Student: How does a small helical binder hold on to a surface where greasy side chains lie among glutamates, arginines and histidines? It has to cover the nonpolar parts without stranding a charge. The target is a Ppx/GppA phosphatase from Betaproteobacteria.

Target sequence: MQTENHQRYLEIRRIVPEGTAITLLHIGDQETSVATGTGSEPEKVLLLDIGSRRTAAEFFFHTPPTPGEIENAIMRVEDEVTRAREIVAAYPMLISSDVSILEIAQIAGGPAGSTLPLPIEAVEHAFALLAGHSLGRPASSAGIPGDPAFAATLLILREFMHHLRFAAISVT

Starting minibinder, 73 residues: DELRRRVQEEADRKALELRLAVYQKPDEPLEQAVFQGLREMRGAIARASDENLLAAFRPFLDMVEEALRRIRQ

Predicted starting complex, target first:
């Protein structure tokens, strides 16, 4: 929990120069952690009550999730990610080591390699595929995993980046 | 009742379709207005009595049509 979040920050800091202000995002199964700092230790850590399995279990009862399920999840996730607004404001470099975010990048046709930023436009494209699948559009076979936890992760990432105004996320 | 279910399903579909259209064509003032409107009007439909259900639904549909028209300009 806190020890794991602290360790994630330390590992990221080893590859990011000291003095660089970062926001570290981890979308876990039950919680999402946001850690910010400029030095060797995180300065602030916030835990959000949204997560890949928690959010999917709460809102997604169909495969694919229905439009109503997606809309309800968006409202909850929006309320939660905006809690991080103040702690990320001075920390513009968004980073994650989550494998699930790398999976999103591959589906969206994002950059190869963990150090290239995944732009929000690619995240929006992946979201459009999920929404189309929910609406019953034929192009939904474009490789979007049917797993509700993937849908929740994608929704959380999209809402986080959009509402907190991150243009890209670096995946390591 | 069956009418309420159908109205709510259609409103949910329209809301998601509008979100998708807005996300694909960034215009922050329009986007903010749409997201606020979706929250308010979906809530109004959910709270409406059966007798007032269609009266709550009509302004929602009007908002969706107008927002789509503006996105396409």
């Amino acid at each position: 929990m806190q020890t794991e979040n602290h360790q994630r920050y330390l590992e990221i800091r080893r590859i990011v120069p000291e003095g660089t202000a970062i926001t570290l995002l981890h979308i876990g199964d039950q919680e999402t952690s946001v850690a910010t700092g400029t030095g060797s230790e995180p300065e602030k850590v916030l835990l959000l009550d949204i997560g890949s399995r928690r959010t999917a279990a709460e809102f997604f009862f169909h495969t694919p999730p229905t439009p109503g399920e997606i809309e309800n999840a968006i409202m909850r996730v929006e309320d939660e990610v905006t809690r991080a607004r103040e702690i990320v404001a001075a920390y513009p470099m968004l980073i994650s080591s989550d494998v699930s975010i790398l999976e999103i990048a591959q589906i969206a046709g994002g950059p190869a390699g963990s150090t290239l930023p995944l732009p929000i436009e690619a995240v929006e494209h992946a979201f459009a595929l999920l929404a189309g699948h929910s609406l019953g559009r034929p192009a939904s076979s474009a490789g979007i995993p049917g797993d509700p936890a993937f849908a929740a992760t994608l929704l959380i990432l999209r809402e986080f980046m959009h509402h907190l105004r991150f243009a890209a996320i670096s995946v390591t | 009742d069956e009418l309420r279910r159908r109205v709510q399903e259609e409103a949910d579909r329209k809301a998601l379709e509008l979100r998708l259209a807005v996300y694909q064509k960034p215009d922050e003032p329009l986007e903010q207005a749409v997201f606020q409107g979706l929250r308010e009007m979906r809530g109004a439909i959910a709270r409406a009595s059966d007798e007032n259900l269609l009266a709550a639904f009509r302004p929602f549909l009007d908002m969706v049509e107008e927002a789509l028209r503006r996105i396409r300009q």

Tutor: We can compare each mutant with the parent sequence, meaning the best design so far. All structures and binding effects here are predictions, with no measurements behind them. Mutations are always in the binder, and I flag the target's residues as such.

Student: What does L20V+F35Y do?

Tutor: It scores above the start and becomes the parent sequence. F35, on helix 2, only grazes the target's H162. Y35 lies against the target's E78, H162 and H163 and hydrogen-bonds to its R158 and E159, so a hydroxyl seems to suit this polar patch. On helix 1, V20 keeps the target's A128 and trades its A131 for F127. The two mutations arrive together, so neither gets sole credit.

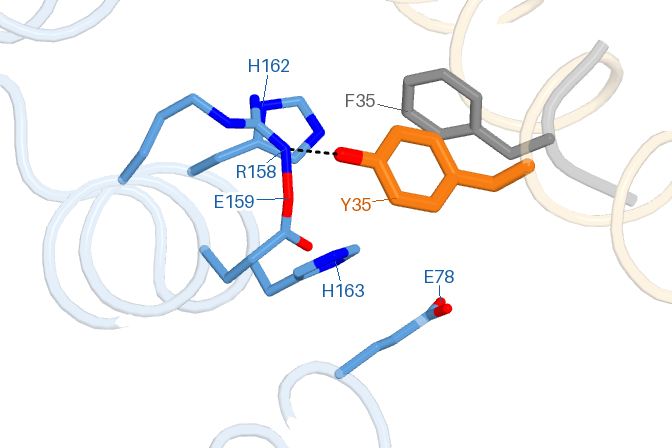
F35Y beside the target's E78, R158, E159, H162 and H163, with the old side chain gray, the new one orange and target residues blue. In every panel, a dashed line is a polar contact in that particular model; the text follows the consensus of the predictions, so the two can differ.

Student: And R13K+L16Y?

Tutor: This mutant scores far below the parent sequence. On helix 1, R13 hydrogen-bonds to the backbone of the target's L135, while L16 sits among its nonpolar P67, I70, F127, A131 and L135. The mutant cannot be placed reliably on the target. Tyrosine may fit that patch poorly, or lysine may miss the hydrogen bond.

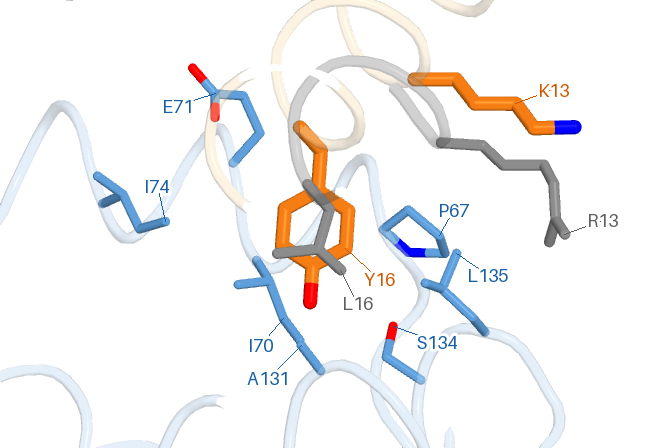
L16Y and R13K near the target's P67, I70, A131 and L135.

Student: What about P26K, in the loop?

Tutor: It is predicted to boost binding and is carried forward. Proline makes no lasting contact, and lysine just brushes the target's E121, while the binder's Y23 loses contacts with the target's F127, R158 and E159. A positive charge near glutamate or a more flexible loop could help, but the contacts leave the cause open.

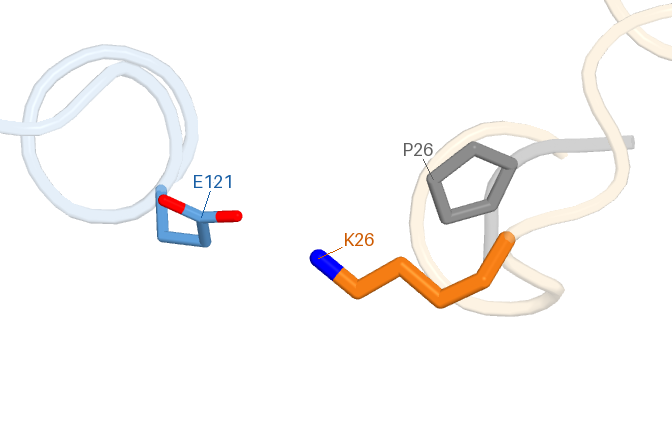
P26K with the target's E121.

Student: How does V20E+E31R+Y35F fare?

Tutor: It scores below the parent sequence. E20 forms a salt bridge with the target's R158, and R31, on helix 2, turns a like-charge encounter with the target's E124 into another. However, F35 loses the hydrogen bond to that R158 and the contact with the target's H163. The new bridges may not repay the missing hydroxyl, or the cost of stripping water from a carboxylate beside the target's F127.

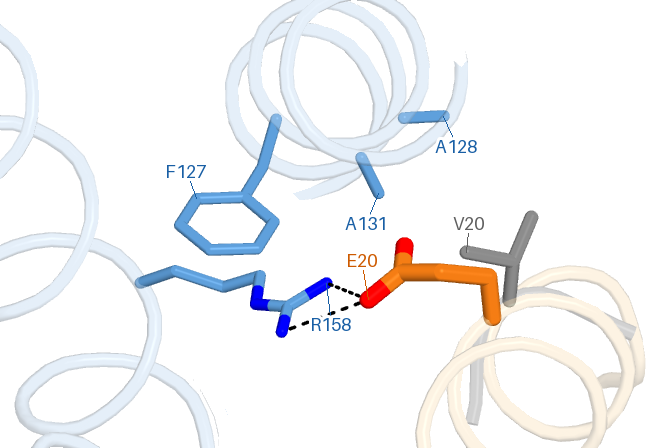
V20E among the target's F127, A128, A131 and R158.

Student: What happens with R19I+Y35Q?

Tutor: The pair is predicted to diminish binding sharply. R19, on helix 1, rests on the target's I74 and forms a salt bridge with its E71, which isoleucine cannot do. Glutamine lacks the ring that Y35 lays against the target's histidines. Either loss could matter, and there is no trustworthy model of the bound mutant to consult.

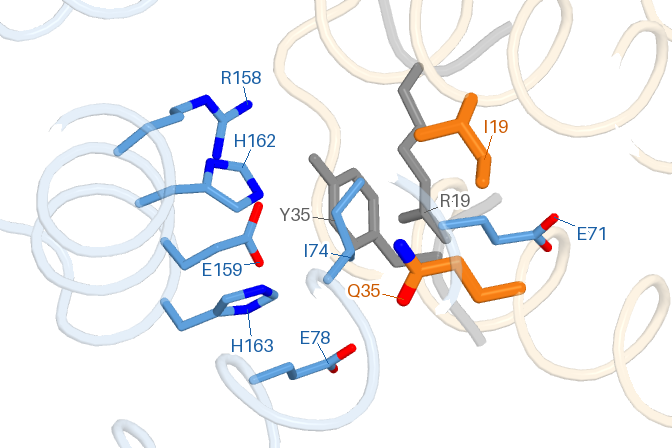
R19I and Y35Q with the target's E71, I74, R158, H162 and H163.

Student: And A15N+E31L?

Tutor: That scores far below the parent sequence. N15, on helix 1, touches the target's E71 as alanine does. L31 removes the like charge near the target's E124 but leaves its H162. The binder's E17 and E28 also lose their salt bridges to the target's R137 and R165, which suggests a wider shift that neither mutation can be blamed for alone.

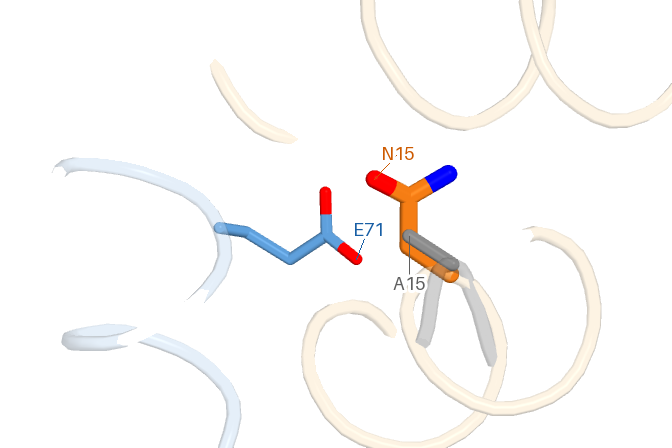
A15N next to the target's E71.

Student: D12E+E28D keeps both charges. What is the result?

Tutor: It is predicted to diminish binding greatly. Position 12, on helix 1, still meets the target's P67 and G68, and position 28, on helix 2, still pairs with its R165. Elsewhere, the binder's L16 and V20 lose the target's F127, and E17 loses its salt bridge. Side-chain length may affect how the helices settle, though the local contacts don't explain so large a drop.

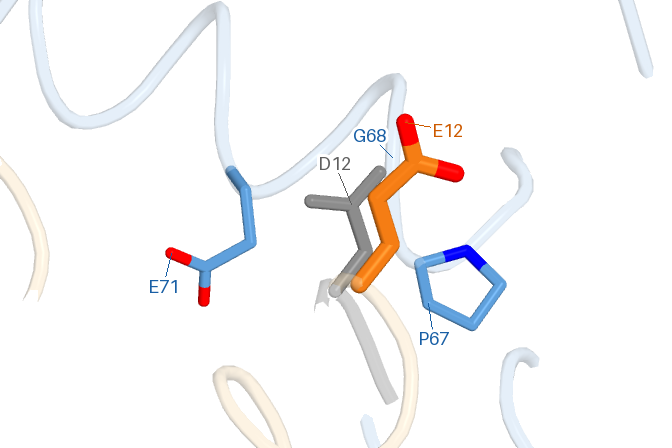
D12E by the target's P67, G68 and E71.

Student: What about E17D?

Tutor: It scores about level with the parent sequence, which keeps E17. The shorter acid on helix 1 gives up the target's L135 but retains the salt bridge to its R137. That particular nonpolar contact therefore seems dispensable.

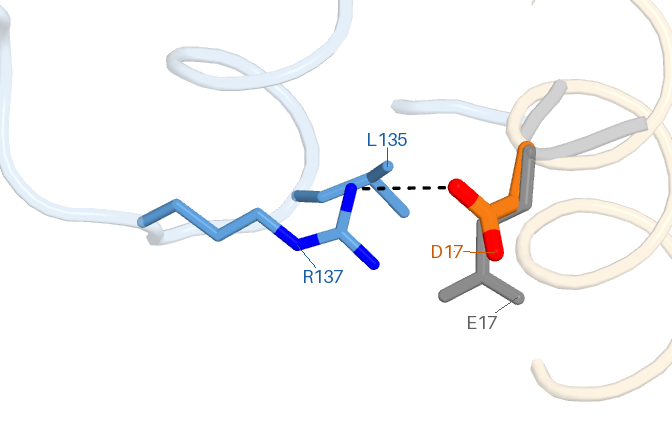
E17D with the target's L135 and R137.

Student: How about A21E+Y23V+Q36R?

Tutor: This one scores far below the parent sequence. Neither A21 on helix 1 nor Q36 on helix 2 consistently touches the target, whereas Y23 leans on the target's E124. Valine has less reach and favors helices less, and E21 adds an acid near an acidic stretch of the target. Both explanations are guesses, as the mutant's placement is uncertain.

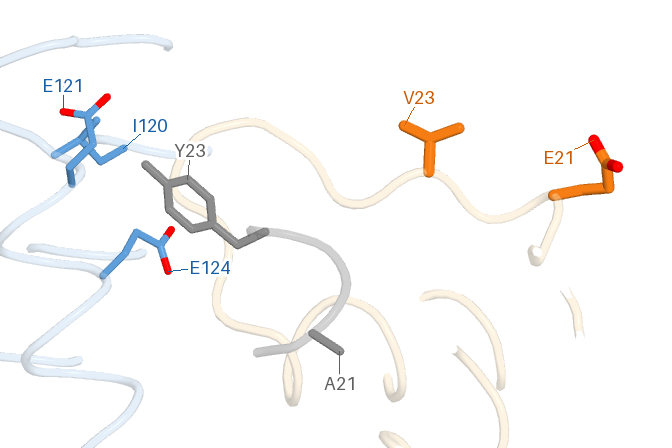
Y23V and A21E, overlaid on the parent sequence's pose, near the target's I120, E121 and E124.

Student: And L16Q+Y23N+E31Q?

Tutor: Together they are predicted to diminish binding severely. No dependable complex emerges. L16Q puts an amide where leucine covers the target's nonpolar patch, a plausible cost. But Y23N also removes the ring beside the target's E124, and E31Q alters a neighbor of its H162, so the causes stay entangled.

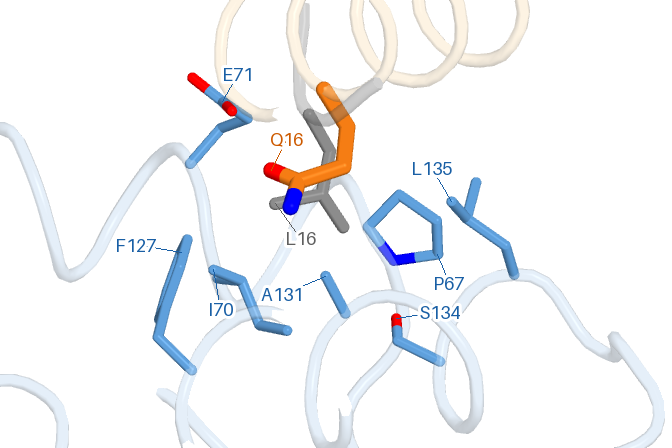
L16Q, overlaid on the parent sequence's pose, among the target's P67, I70, F127, A131 and L135.

Student: Where does V20L+Q32D land?

Tutor: It scores below the parent sequence. L20 touches the target's A128 and A131, where valine touches its F127 and A128. On helix 2, Q32 skims the target's R165, and D32 makes only glancing contact with that residue and its H162. The binder's E17 also loses its salt bridge. That loss may contribute, but I cannot assign it to either mutation.

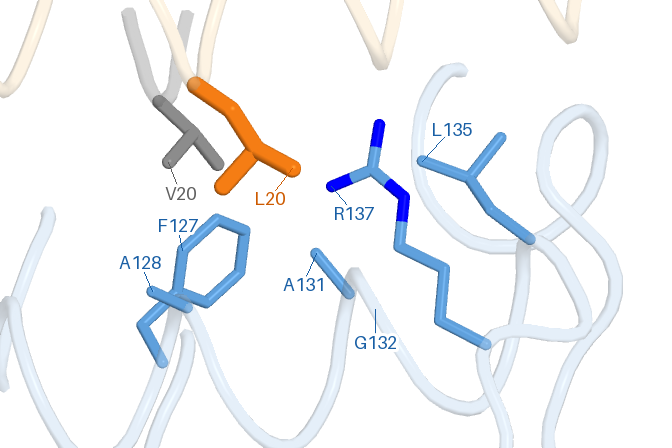
V20L facing the target's F127, A128, A131 and R137.

Student: What about V20L+A21K+L38I?

Tutor: It scores above the parent sequence, and all three mutations are carried forward. Here L20 spans the target's F127, A128 and A131, adding A131 to what valine covers. K21, like the alanine it replaces, has no persistent contact, and I38 on helix 2 newly grazes the target's E71. Fuller nonpolar coverage or a positive charge near the target's acids might help. Since V20L appears in both a gain and a loss, its companions seem to matter.

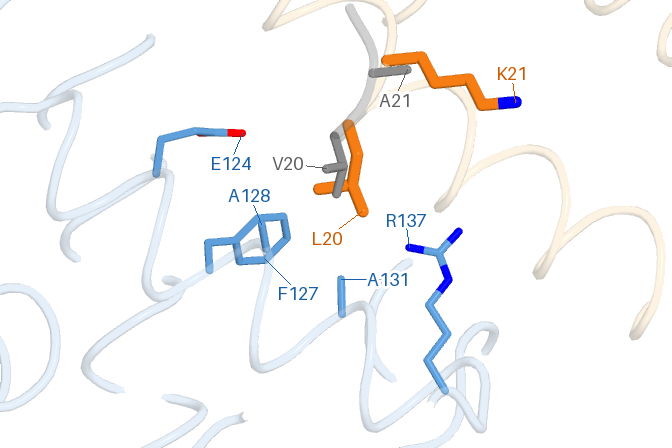
V20L and A21K with the target's E124, F127, A128, A131 and R137.

Student: What does L16Y do by itself?

Tutor: It is predicted to diminish binding strongly. Tyrosine keeps leucine's neighbors and the backbone hydrogen bond to the target's E71, and even adds the target's F127. Yet the binder's E17 loses its bridge to the target's R137, and Y35 its hydrogen bond to the target's R158. Despite new contacts from Y23 and K26, the larger, more polar ring may seat the binder less well.

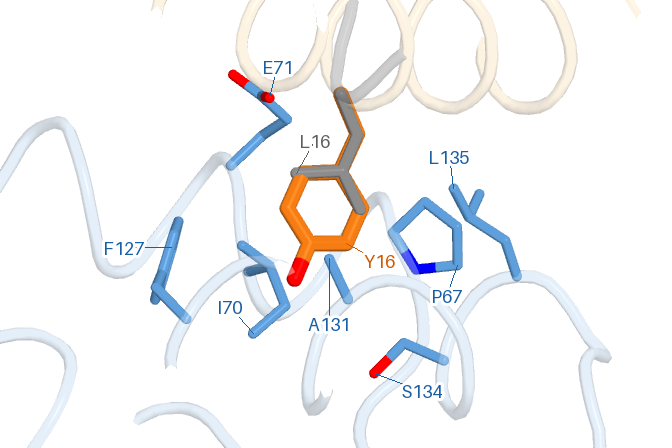
L16Y amid the target's P67, I70, E71, F127, A131 and L135.

Student: And R19Y?

Tutor: It scores far below the parent sequence, with no convincing bound arrangement. Arginine offers a hydrocarbon stem to the target's I74 and a positive tip to its E71. Tyrosine cannot supply the charge, and neither can isoleucine in the earlier mutant, so the salt bridge probably matters.

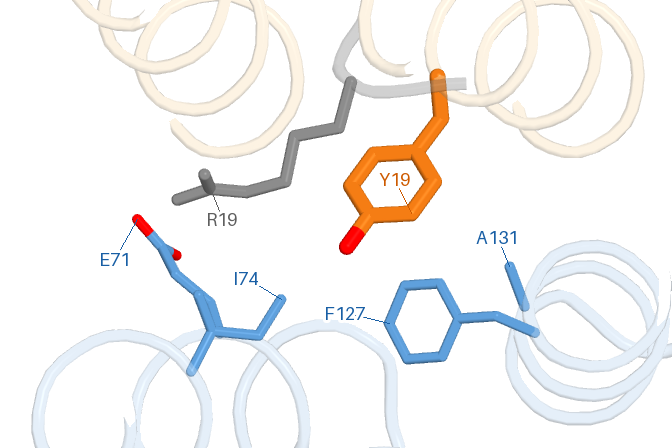
R19Y near the target's E71, I74, F127 and A131.

Student: How does L16F+E31R+Y35F compare?

Tutor: It is predicted to diminish binding steeply, and its contacts are too uncertain to read. F16 brings a bulky ring to the patch leucine occupies, R31 reverses a charge beside the target's H162, and F35 lacks the hydroxyl that reaches its R158. Crowding at position 16 would agree with L16Y, but the other two mutations also appear in an earlier losing mutant.

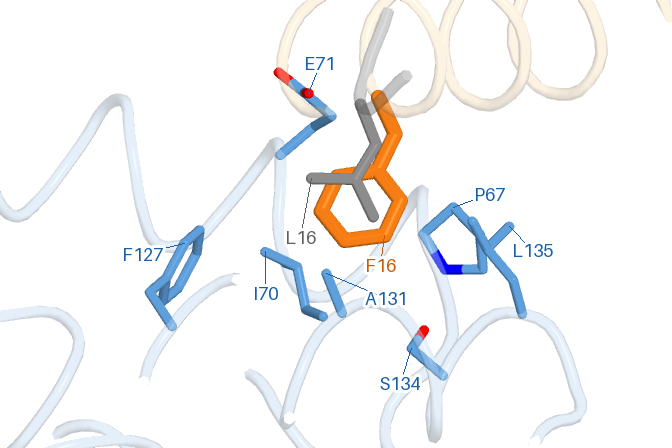
L16F with the target's P67, I70, F127, A131 and L135.

Student: What about K26N+E28W+Y35S?

Tutor: That mutant scores far below the parent sequence. It removes the positive charge near the target's E121, the acid paired with its R165 and the ring against its H162 and H163. Serine has a hydroxyl but is probably too short to stand in for tyrosine. No reliable bound structure is available, and the three effects cannot be separated.

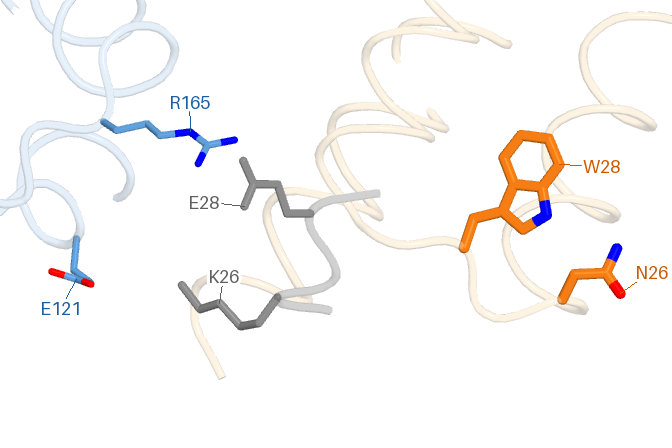
E28W and K26N, overlaid on the parent sequence's pose, with the target's E121 and R165.

Student: Which design is best overall?

Tutor: The one carrying A21K+P26K+F35Y+L38I, with leucine at position 20 as in the start. It scores far above the starting design, and its interface is predicted with confidence.

Its sequence is: DELRRRVQEEADRKALELRLKVYQKKDEPLEQAVYQGIREMRGAIARASDENLLAAFRPFLDMVEEALRRIRQ

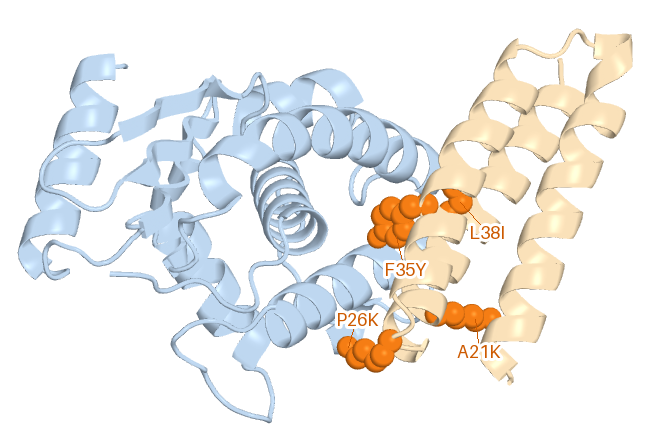
The whole final complex, with the target pale blue, the binder pale orange and side chains that differ from the start as orange spheres.

Student: So what does this target want from a binder?

Tutor: The predictions favor aliphatic side chains on the nonpolar patch, with matched polar groups around them. On helix 1, that means leucine at 16 against the target's P67, I70, A131 and L135, and leucine or valine at 20. Beside them, arginine at 19 pairs with the target's E71, and either acid at 17 with its R137.

On helix 2, they favor tyrosine at 35, with its ring on the target's histidines and its hydroxyl at the target's R158, and glutamate at 28 facing the target's R165. The binder's R39 bridges to the target's E78 and D79, and R42 hydrogen-bonds to the target's N72, though no mutant tests either. In the loop, lysine is preferred to proline at 26.

The clearest things to avoid are tyrosine at 16 or 19. Less directly, the combined mutants argue against phenylalanine or glutamine at 16, an acid at 20, and replacing Y23 or Y35. They also caution against assuming that an extra salt bridge helps, or that a swap is harmless because it keeps the charge.